# Mutating a minibinder against a MarR family regulator

The starting design is a 71-residue minibinder that lays two helices against a MarR family winged helix-turn-helix transcriptional regulator from Actinomycetes.

Target: MLFHHHLAAKLGLSVTDLKCLDLLRAAEAPLTAKNLADLIGLTGGAITGVADRLEAAGFVERVRDPDDRRRWELRPTTARQDDVLALFAPLTAQLAQLVSHYDNDQLDVIVGFLDGLGTILDNQISALRDGTAVEAEEAQESAPIT

Starting binder: SKEALENYEKTQRIFEKGEKVVILGLKLYALLNKDSEDAKEIEKAVDEKIEEVKFIFSALKKANKPLYAAQ

Predicted complex (target, then binder):
């Protein structure tokens, strides 16, 4: 939450406003007010306030739901994209410096290592879940292990 | 340029794979604590951390785009 508070303050938004904006930008399609309220845990009145602030600040547009004229959807805009990108400038500079130490073959090795590590973790999680399922099945035929 | 595009694409893959590794590590931690008295609290805390991790990696991917997408 600390990162959200810092970013929200820089943009002149609340933490809740910023979380809603992030959800809208991550969605594959515009979200209705109800969908957004349900996702973030807000009332209809509270989500209207969020929409008002984001729209006034230029981050979103209200679009009437084509299937229900009494409902509206929020669509993120690109109007303040440069302002948001500027907040990442220190991170961007550090990232560029780090990446510049590696050529493309070395970057491929790094990708391969991370992919292998992810596979190991996936396999361990699956084994623990499958072992629980096997133990439960064995417990029907023998003494419980849990 | 071609080199810049290749670097961008590989860097995006590094962030994708790194995000996956971190999230799987958090999920494994929750799974290893499933029989604890605090299992529900741990699972809730892990879910919140996963959302924070997703936000951070989304920021890293956004930060990478303007450096390497100049074509």
């Amino acid at each position: 939450m600390l990162f959200h508070h810092h970013l929200a303050a820089k943009l002149g938004l609340s933490v809740t406003d910023l979380k809603c904006l992030d959800l809208l930008r991550a969605a594959e399609a515009p979200l209705t007010a109800k969908n957004l309220a349900d996702l973030i845990g807000l009332t209809g009145g509270a989500i209207t306030g969020v929409a008002d602030r984001l729209e006034a600040a230029g981050f979103v547009e209200r679009v009437r739901d084509p299937d229900d004229r009494r409902r509206w959807e929020l669509r993120p805009t690109t109007a303040r994209q440069d302002d948001v990108l500027a907040l990442f400038a220190p991170l961007t500079a550090q990232l560029a410096q780090l990446v510049s130490h590696y050529d493309n073959d070395q970057l491929d090795v790094i990708v391969g290592f991370l992919d292998g590590l992810g596979t190991i973790l996936d396999n361990q999680i699956s084994a623990l879940r499958d072992g629980t399922a096997v133990e439960a099945e064995e417990a029907q035929e023998s003494a419980p292990i849990t | 340029s071609k080199e810049a595009l290749e670097n961008y694409e590989k860097t995006q893959r590094i962030f994708e794979k790194g995000e996956k590794v971190v999230i799987l590590g958090l999920k494994l931690y929750a799974l290893l604590n499933k029989d604890s008295e605090d299992a529900k609290e741990i699972e809730k805390a892990v879910d919140e951390k996963i959302e924070e991790v997703k936000f951070i990696f989304s920021a890293l991917k956004k930060a990478n785009k303007p450096l390497y997408a100049a074509q």

The binder's first helix follows the target from N104 to R129, combining hydrophobic contacts with salt bridges to D108, D115 and D122. Its second helix lies against target residues near the N-terminus, including F3 and H4, and the stretch from F88 to A96.

All structures and mutation effects here are computed predictions, not measurements. Each mutant is built from and compared with the best design so far, the incumbent. Mutations carry forward only when a mutant takes over that role.

## 1. K17E

Q: Binder K17 rests against target L114 and forms a salt bridge with D115. What does reversing its charge do?

A: The mutation is predicted to be tolerated. E17 still touches both residues, despite now sharing the charge of D115, so this salt bridge seems dispensable.

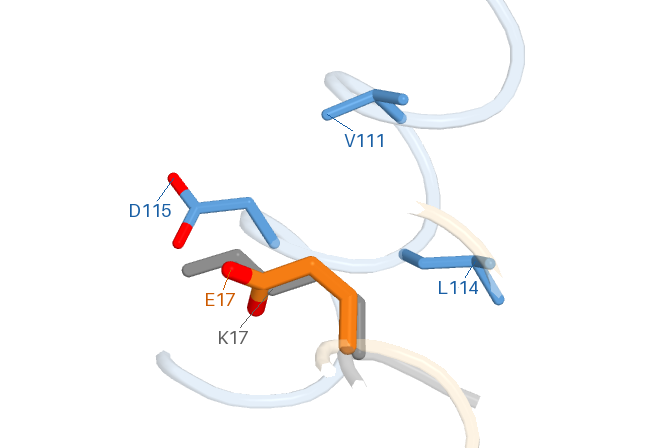
K17E beside target L114 and D115, with the old side chain gray, the new one orange and target residues blue. Each close-up shows one of several predicted models, with close polar atoms joined by dashes; the description keeps to bonds found in a majority of the models.

## 2. L28F and A63L

Q: Binder L28 touches target Q124 and I125, while A63 meets L91 and T92. What if both grow?

A: This mutant is predicted to bind more weakly. F28 reaches target L128, and L63 trades L91 for L85 and F88. Binder L31 and L67 each lose a contact, so the added bulk may displace neighbors.

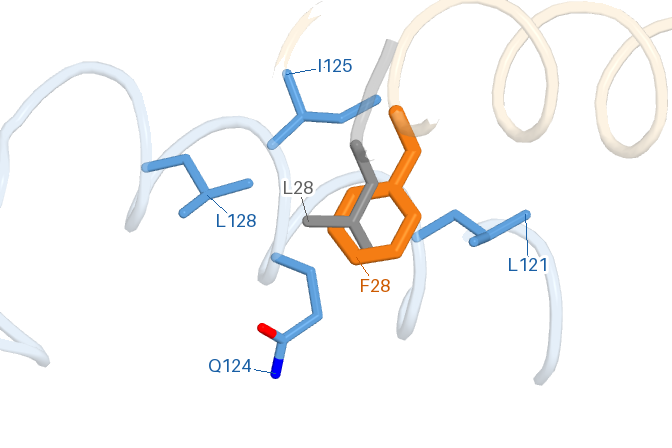
L28F with target Q124, I125 and L128.

## 3. V21T and L67Y

Q: Binder V21 sits against target L117, and L67 against T92 and A96. Can these positions take hydroxyl-bearing side chains?

A: The pair is predicted to be severely damaging. The binder's placement becomes too uncertain to read contacts from. Polarity beside L117 or bulk at position 67 could be responsible.

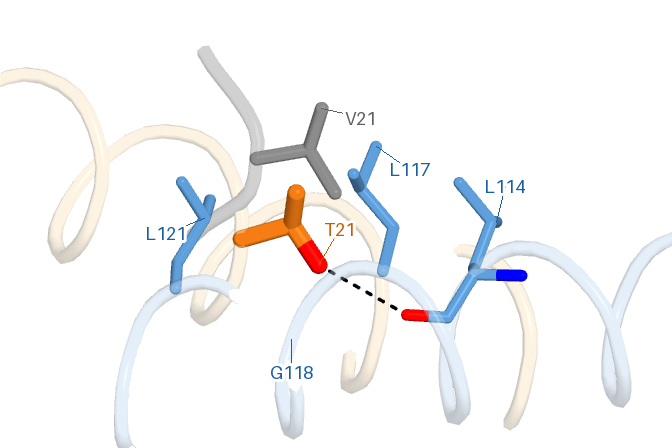
V21T near target L114, L117 and L121.

## 4. P66I

Q: Binder P66, in the second helix, only grazes target L85. How does isoleucine compare?

A: It is predicted to boost binding, and this mutant becomes the incumbent. I66 settles against target L85 and F88, while binder L32 picks up L128. The branched side chain probably covers this hydrophobic patch better, and removing proline may also steady the helix.

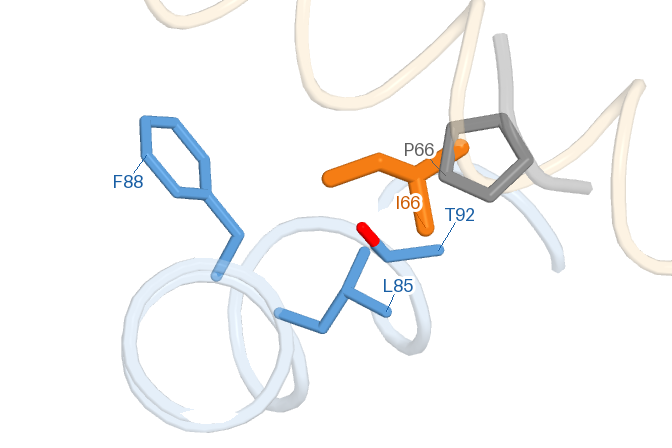
P66I with target L85, F88 and T92.

## 5. L28V and L60Y

Q: Binder L28 contacts target Q124 and I125, and L60 contacts L91. What happens when the first shrinks and the second grows?

A: The changes are predicted to diminish binding sharply. V28 keeps its partners and Y60 adds target T92 and L95, but binder K10, A59 and K62 lose contacts. Tyrosine may be wedging the surfaces apart.

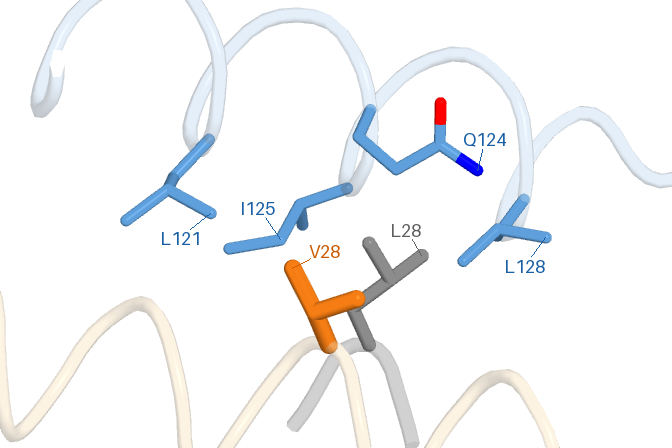
L28V with target Q124 and I125.

## 6. N7W and A63Q

Q: Binder N7 hydrogen-bonds to target N104 and touches L107, while A63 rests on L91. How do larger residues fare?

A: Together they are predicted to be damaging. W7 adds target V99, but Q63 leaves L91, and binder A59, K62 and N64 lose contacts too. Those losses cluster around position 63, hinting that glutamine fits poorly.

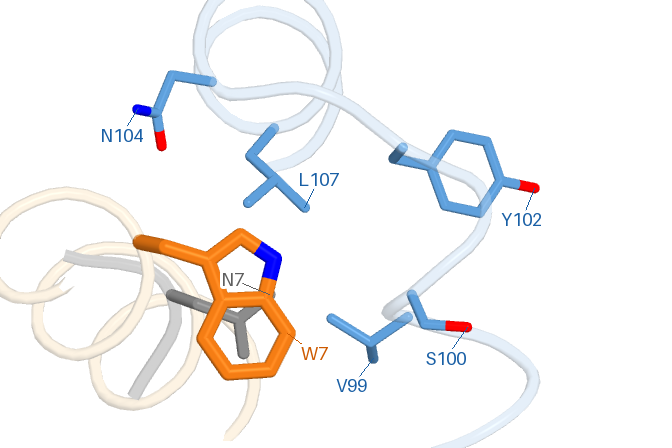
N7W with target V99, N104 and L107.

## 7. L24M and K34R

Q: Binder L24 lies across target G118, L121, D122 and I125, and loop residue K34 brushes T132. Do these conservative swaps matter?

A: Predicted binding is about the same. R34 hydrogen-bonds to target T132, while M24 lets go of I125 and binder K20 loses its salt bridge to D122. Gains and losses may cancel.

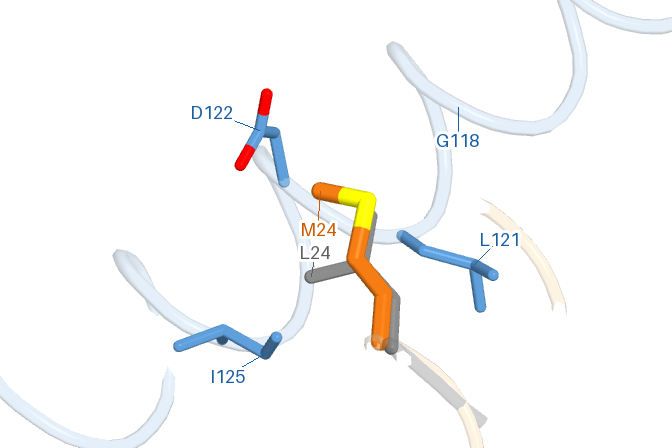
L24M with target G118, L121, D122 and I125.

## 8. F55L and L60K

Q: In the incumbent, binder F55 leans on target H4 and K19, and L60 on L91. What follows from removing the ring and adding a charge?

A: The mutant is predicted to bind far more weakly. L55 has no stable partner, and K60 merely skims target L95. Lysine is plausibly a poor match for this leucine-rich surface, though either mutation could contribute.

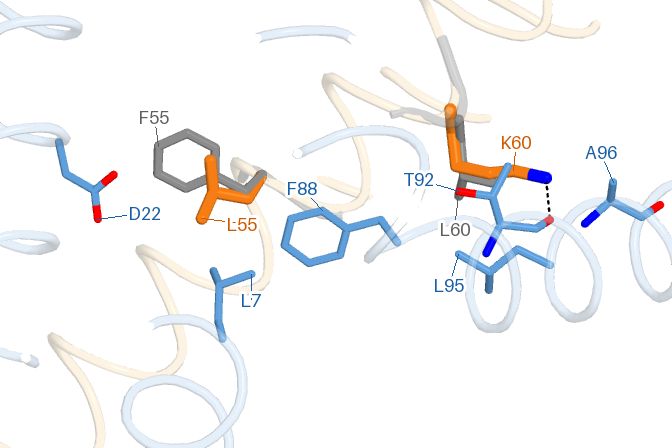
F55L and L60K near target L7, D22, F88 and L95, with the old binder overlaid on the new pose.

## 9. K49R and F55N

Q: Binder K49 makes no lasting target contact, whereas F55 meets H4 and K19. What do arginine and asparagine bring?

A: They are predicted to be tolerated. R49 stays out of the interface, and N55 hydrogen-bonds to target H4 and K19, perhaps making up for the ring. That shifts suspicion for the previous result toward L60K.

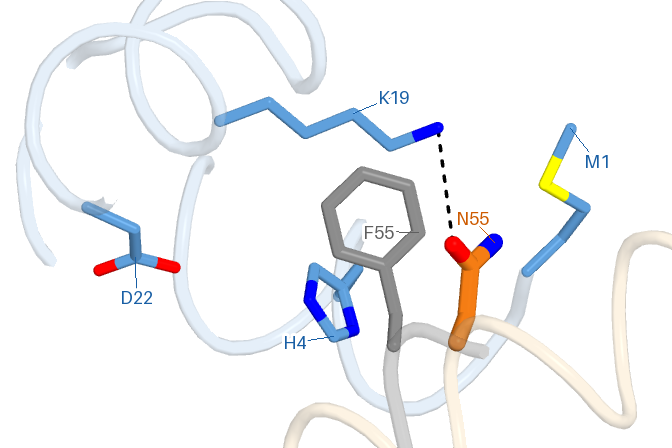
F55N with target H4, K19 and D22.

## 10. F55E and L67M

Q: Suppose binder F55, beside target H4 and K19, turns acidic, while L67, on T92, L95 and A96, becomes methionine?

A: Little change in binding is predicted. E55 retains only target H4, and M67 holds L95 and A96. The phenylalanine apparently contributes little that is irreplaceable.

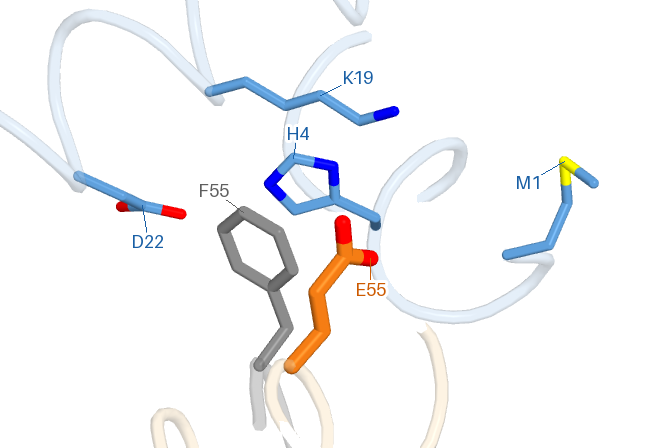
F55E with target H4, K19 and D22.

## 11. N7L and L67M

Q: Binder N7 meets target N104 and L107, and L67 spans T92, L95 and A96. What if leucine and methionine take their places?

A: The combination is predicted to be neutral. L7 on the binder moves to target V99, and M67 again keeps L95 and A96. Methionine seems an adequate hydrophobic substitute here.

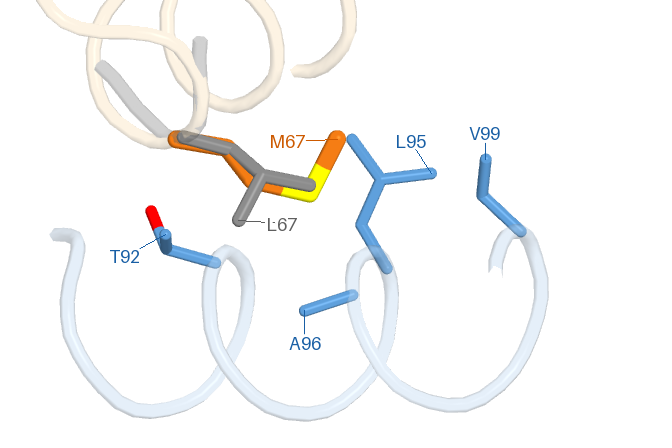
L67M with target T92, L95, A96 and V99.

## 12. F15Y and K34R

Q: Binder F15 presses on target L95, while K34 lightly touches T132. How do tyrosine and arginine perform?

A: They are predicted to diminish binding. Y15 keeps target L95 and R34 grazes L128, but binder A59, K62 and A63 lose hydrophobic contacts. Since K34R was tolerated in mutant 7, the added hydroxyl is the likelier cause.

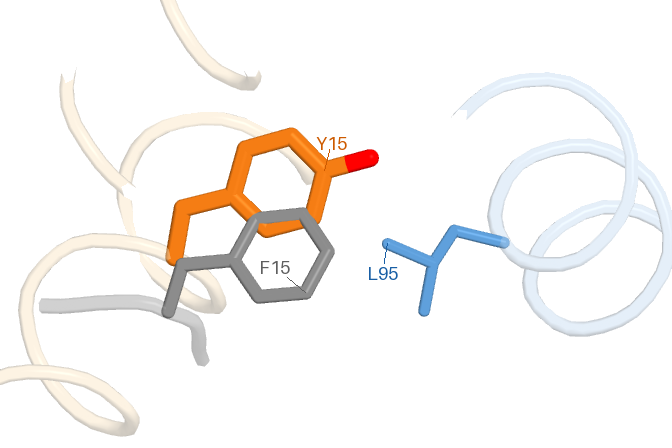
F15Y with target L95.

## 13. I56L and K62I

Q: Binder I56 has no consistent partner, and K62 touches target F88 near the positively charged R25. What do leucine and isoleucine change?

A: The swaps are predicted to be tolerated. L56 finds target F3, and I62 contacts D22, R25, A26 and F88. The interface looks fuller, so the contacts do not explain the flat result.

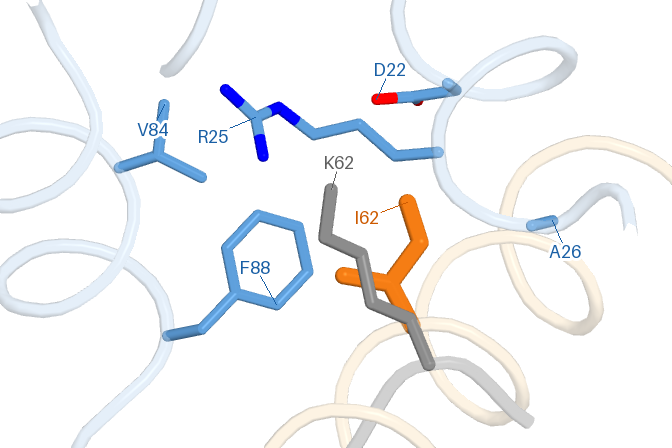
K62I with target D22, R25, A26 and F88.

## 14. E51D and A59D

Q: Binder E51 just reaches target M1, and A59 sits against F3 and F88. What happens with aspartate at both?

A: The pair is predicted to be advantageous, giving a new incumbent. D51 makes no stable contact, while D59 keeps target F3 and F88 and hydrogen-bonds to H4. That bond may outweigh repulsion from target D22, although the mutations are not separated here.

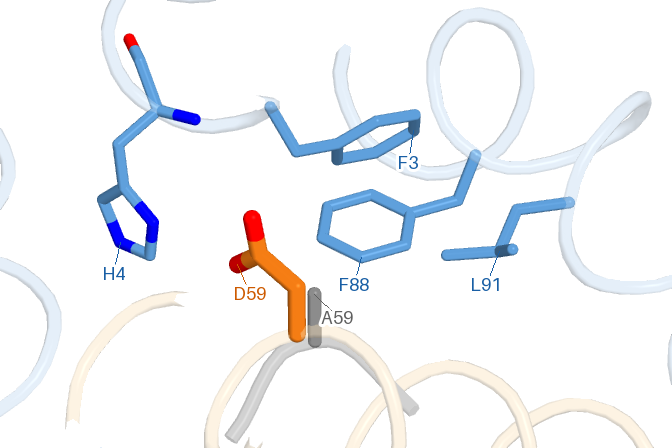
A59D with target F3, H4 and F88.

## 15. D59Y and L67M

Q: Binder D59 bonds to target H4 and touches F3 and F88, while L67 covers T92, L95 and A96. How do tyrosine and methionine compare?

A: This mutant is predicted to bind more weakly. Y59 contacts target F3, L7, F88 and L91 but abandons H4, and M67 drops T92. With L67M tolerated earlier, the lost hydrogen bond is a reasonable suspect.

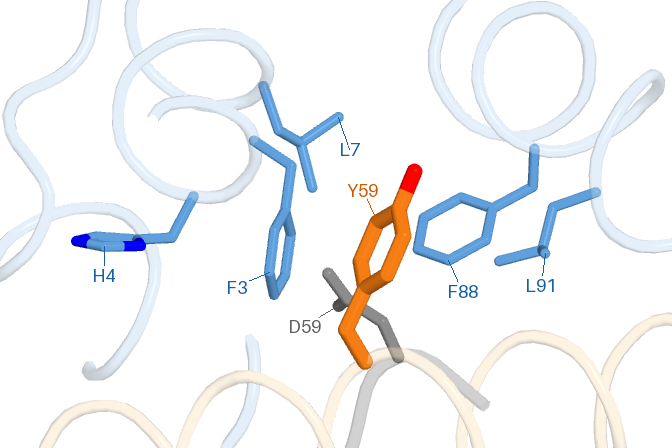
D59Y with target F3, H4, L7, F88 and L91.

## 16. L24R and A63L

Q: Binder L24 covers target G118, L121, D122 and I125, and A63 touches L91. What comes of arginine and leucine here?

A: The result is predicted to be damaging. R24 gains a salt bridge to target D122 but leaves G118. L63 spreads across F88, L91, T92 and L95, while binder D59 loses F88 and L60 loses L91, again suggesting crowding.

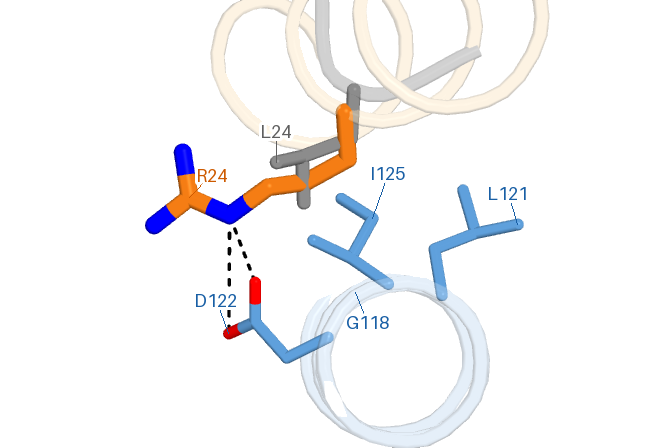
L24R with target G118, L121, D122 and I125.

## 17. E6K and L28V

Q: Binder E6 now only brushes target N104, and L28 rests on I125. What do lysine and valine do?

A: Binding is predicted to hold steady. K6 hydrogen-bonds to target N104 as binder K10 stops doing so, and V28 touches Q124 and I125. Valine appears acceptable, pointing to L60Y as the problem in mutant 5.

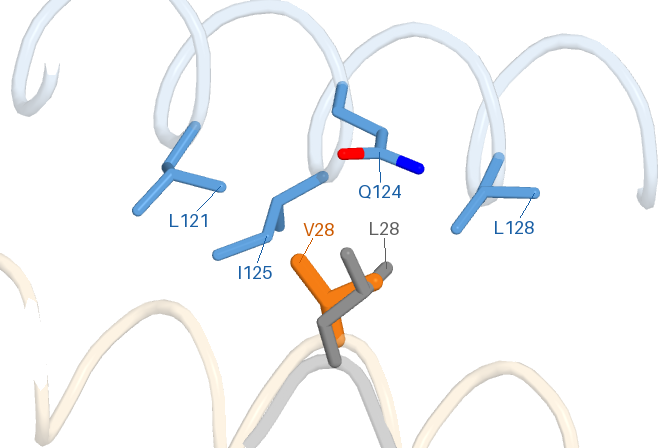
L28V with target Q124 and I125.

## 18. F55W and K62F

Q: Binder F55 contacts target H4 and K19, while K62 touches F88 and forms a salt bridge with D22. What if they become tryptophan and phenylalanine?

A: The mutant is predicted to bind more tightly and takes over as incumbent. W55 hydrogen-bonds to target H4 and spans V15, L18, K19 and D22, while F62 lies against R25, V84 and F88. Binder S58 gains a hydrogen bond to target D22, and K65 a salt bridge to target E28. The rings probably fill the site better, though their individual shares are unknown.

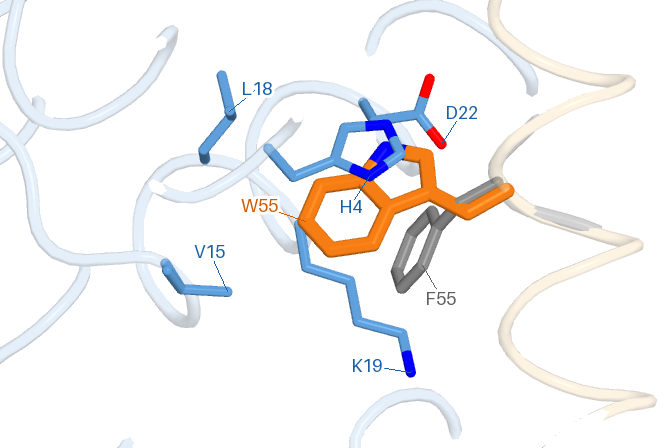
F55W with target H4, V15, L18, K19 and D22.

## 19. D59A

Q: Binder D59 bonds to target H4 and touches F88, close to the like-charged D22. What does restoring alanine do?

A: The reversion is predicted to diminish binding. A59 only skims target F88 and L91, and the new polar contacts of binder S58 and K65 disappear. This lone mutation supports a role for aspartate, probably through its bond to H4.

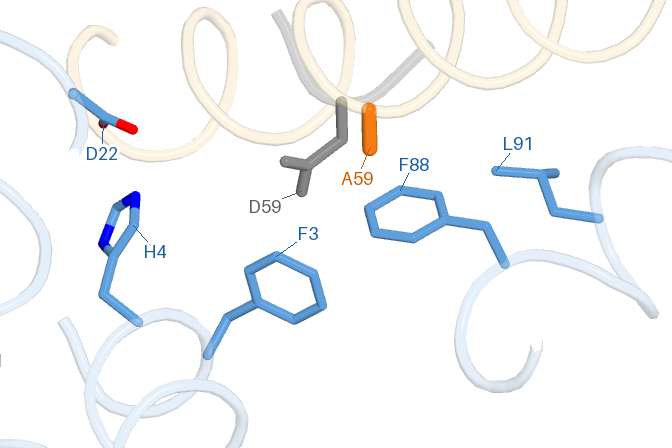
D59A with target F3, H4, D22 and F88.

## What this target wants

The best design is mutant 18, carrying E51D, F55W, A59D, K62F and P66I. It is predicted to bind much more tightly than the start, with a confidently modelled interface.

Final binder: SKEALENYEKTQRIFEKGEKVVILGLKLYALLNKDSEDAKEIEKAVDEKIDEVKWIFSDLKFANKILYAAQ

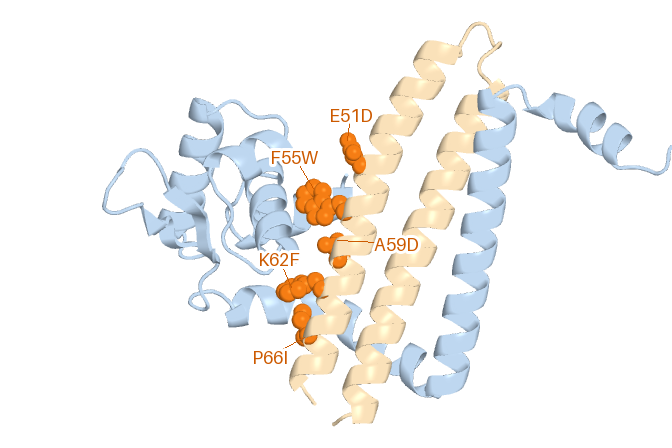
The final complex, with the target pale blue, the binder pale orange and side chains changed from the start as orange spheres.

On the binder's second helix, the predictions favor isoleucine at 66 against target L85 and F88, and aspartate at 59 bonding to target H4. They also favor W55 and F62 as a pair, covering the target around K19 and F88. Position 60 appears to need leucine against target L91, position 63 a small residue, and position 67 leucine or methionine.

On the first helix, they favor keeping the hydrophobic run of I14, F15, V21, L24, L28 and L31, which follows the target from L95 to R129, though I14 and L31 are untested. The salt bridges to target D115 and D122 seem less important.

Avoid enlarging binder A63 or putting tyrosine or lysine at 60. Be wary also of Y15, R24, Y59 and the T21/Y67 pair. All of this caution rests on double mutants, but a recurring pattern is that a larger side chain can gain contacts while costing its neighbors theirs.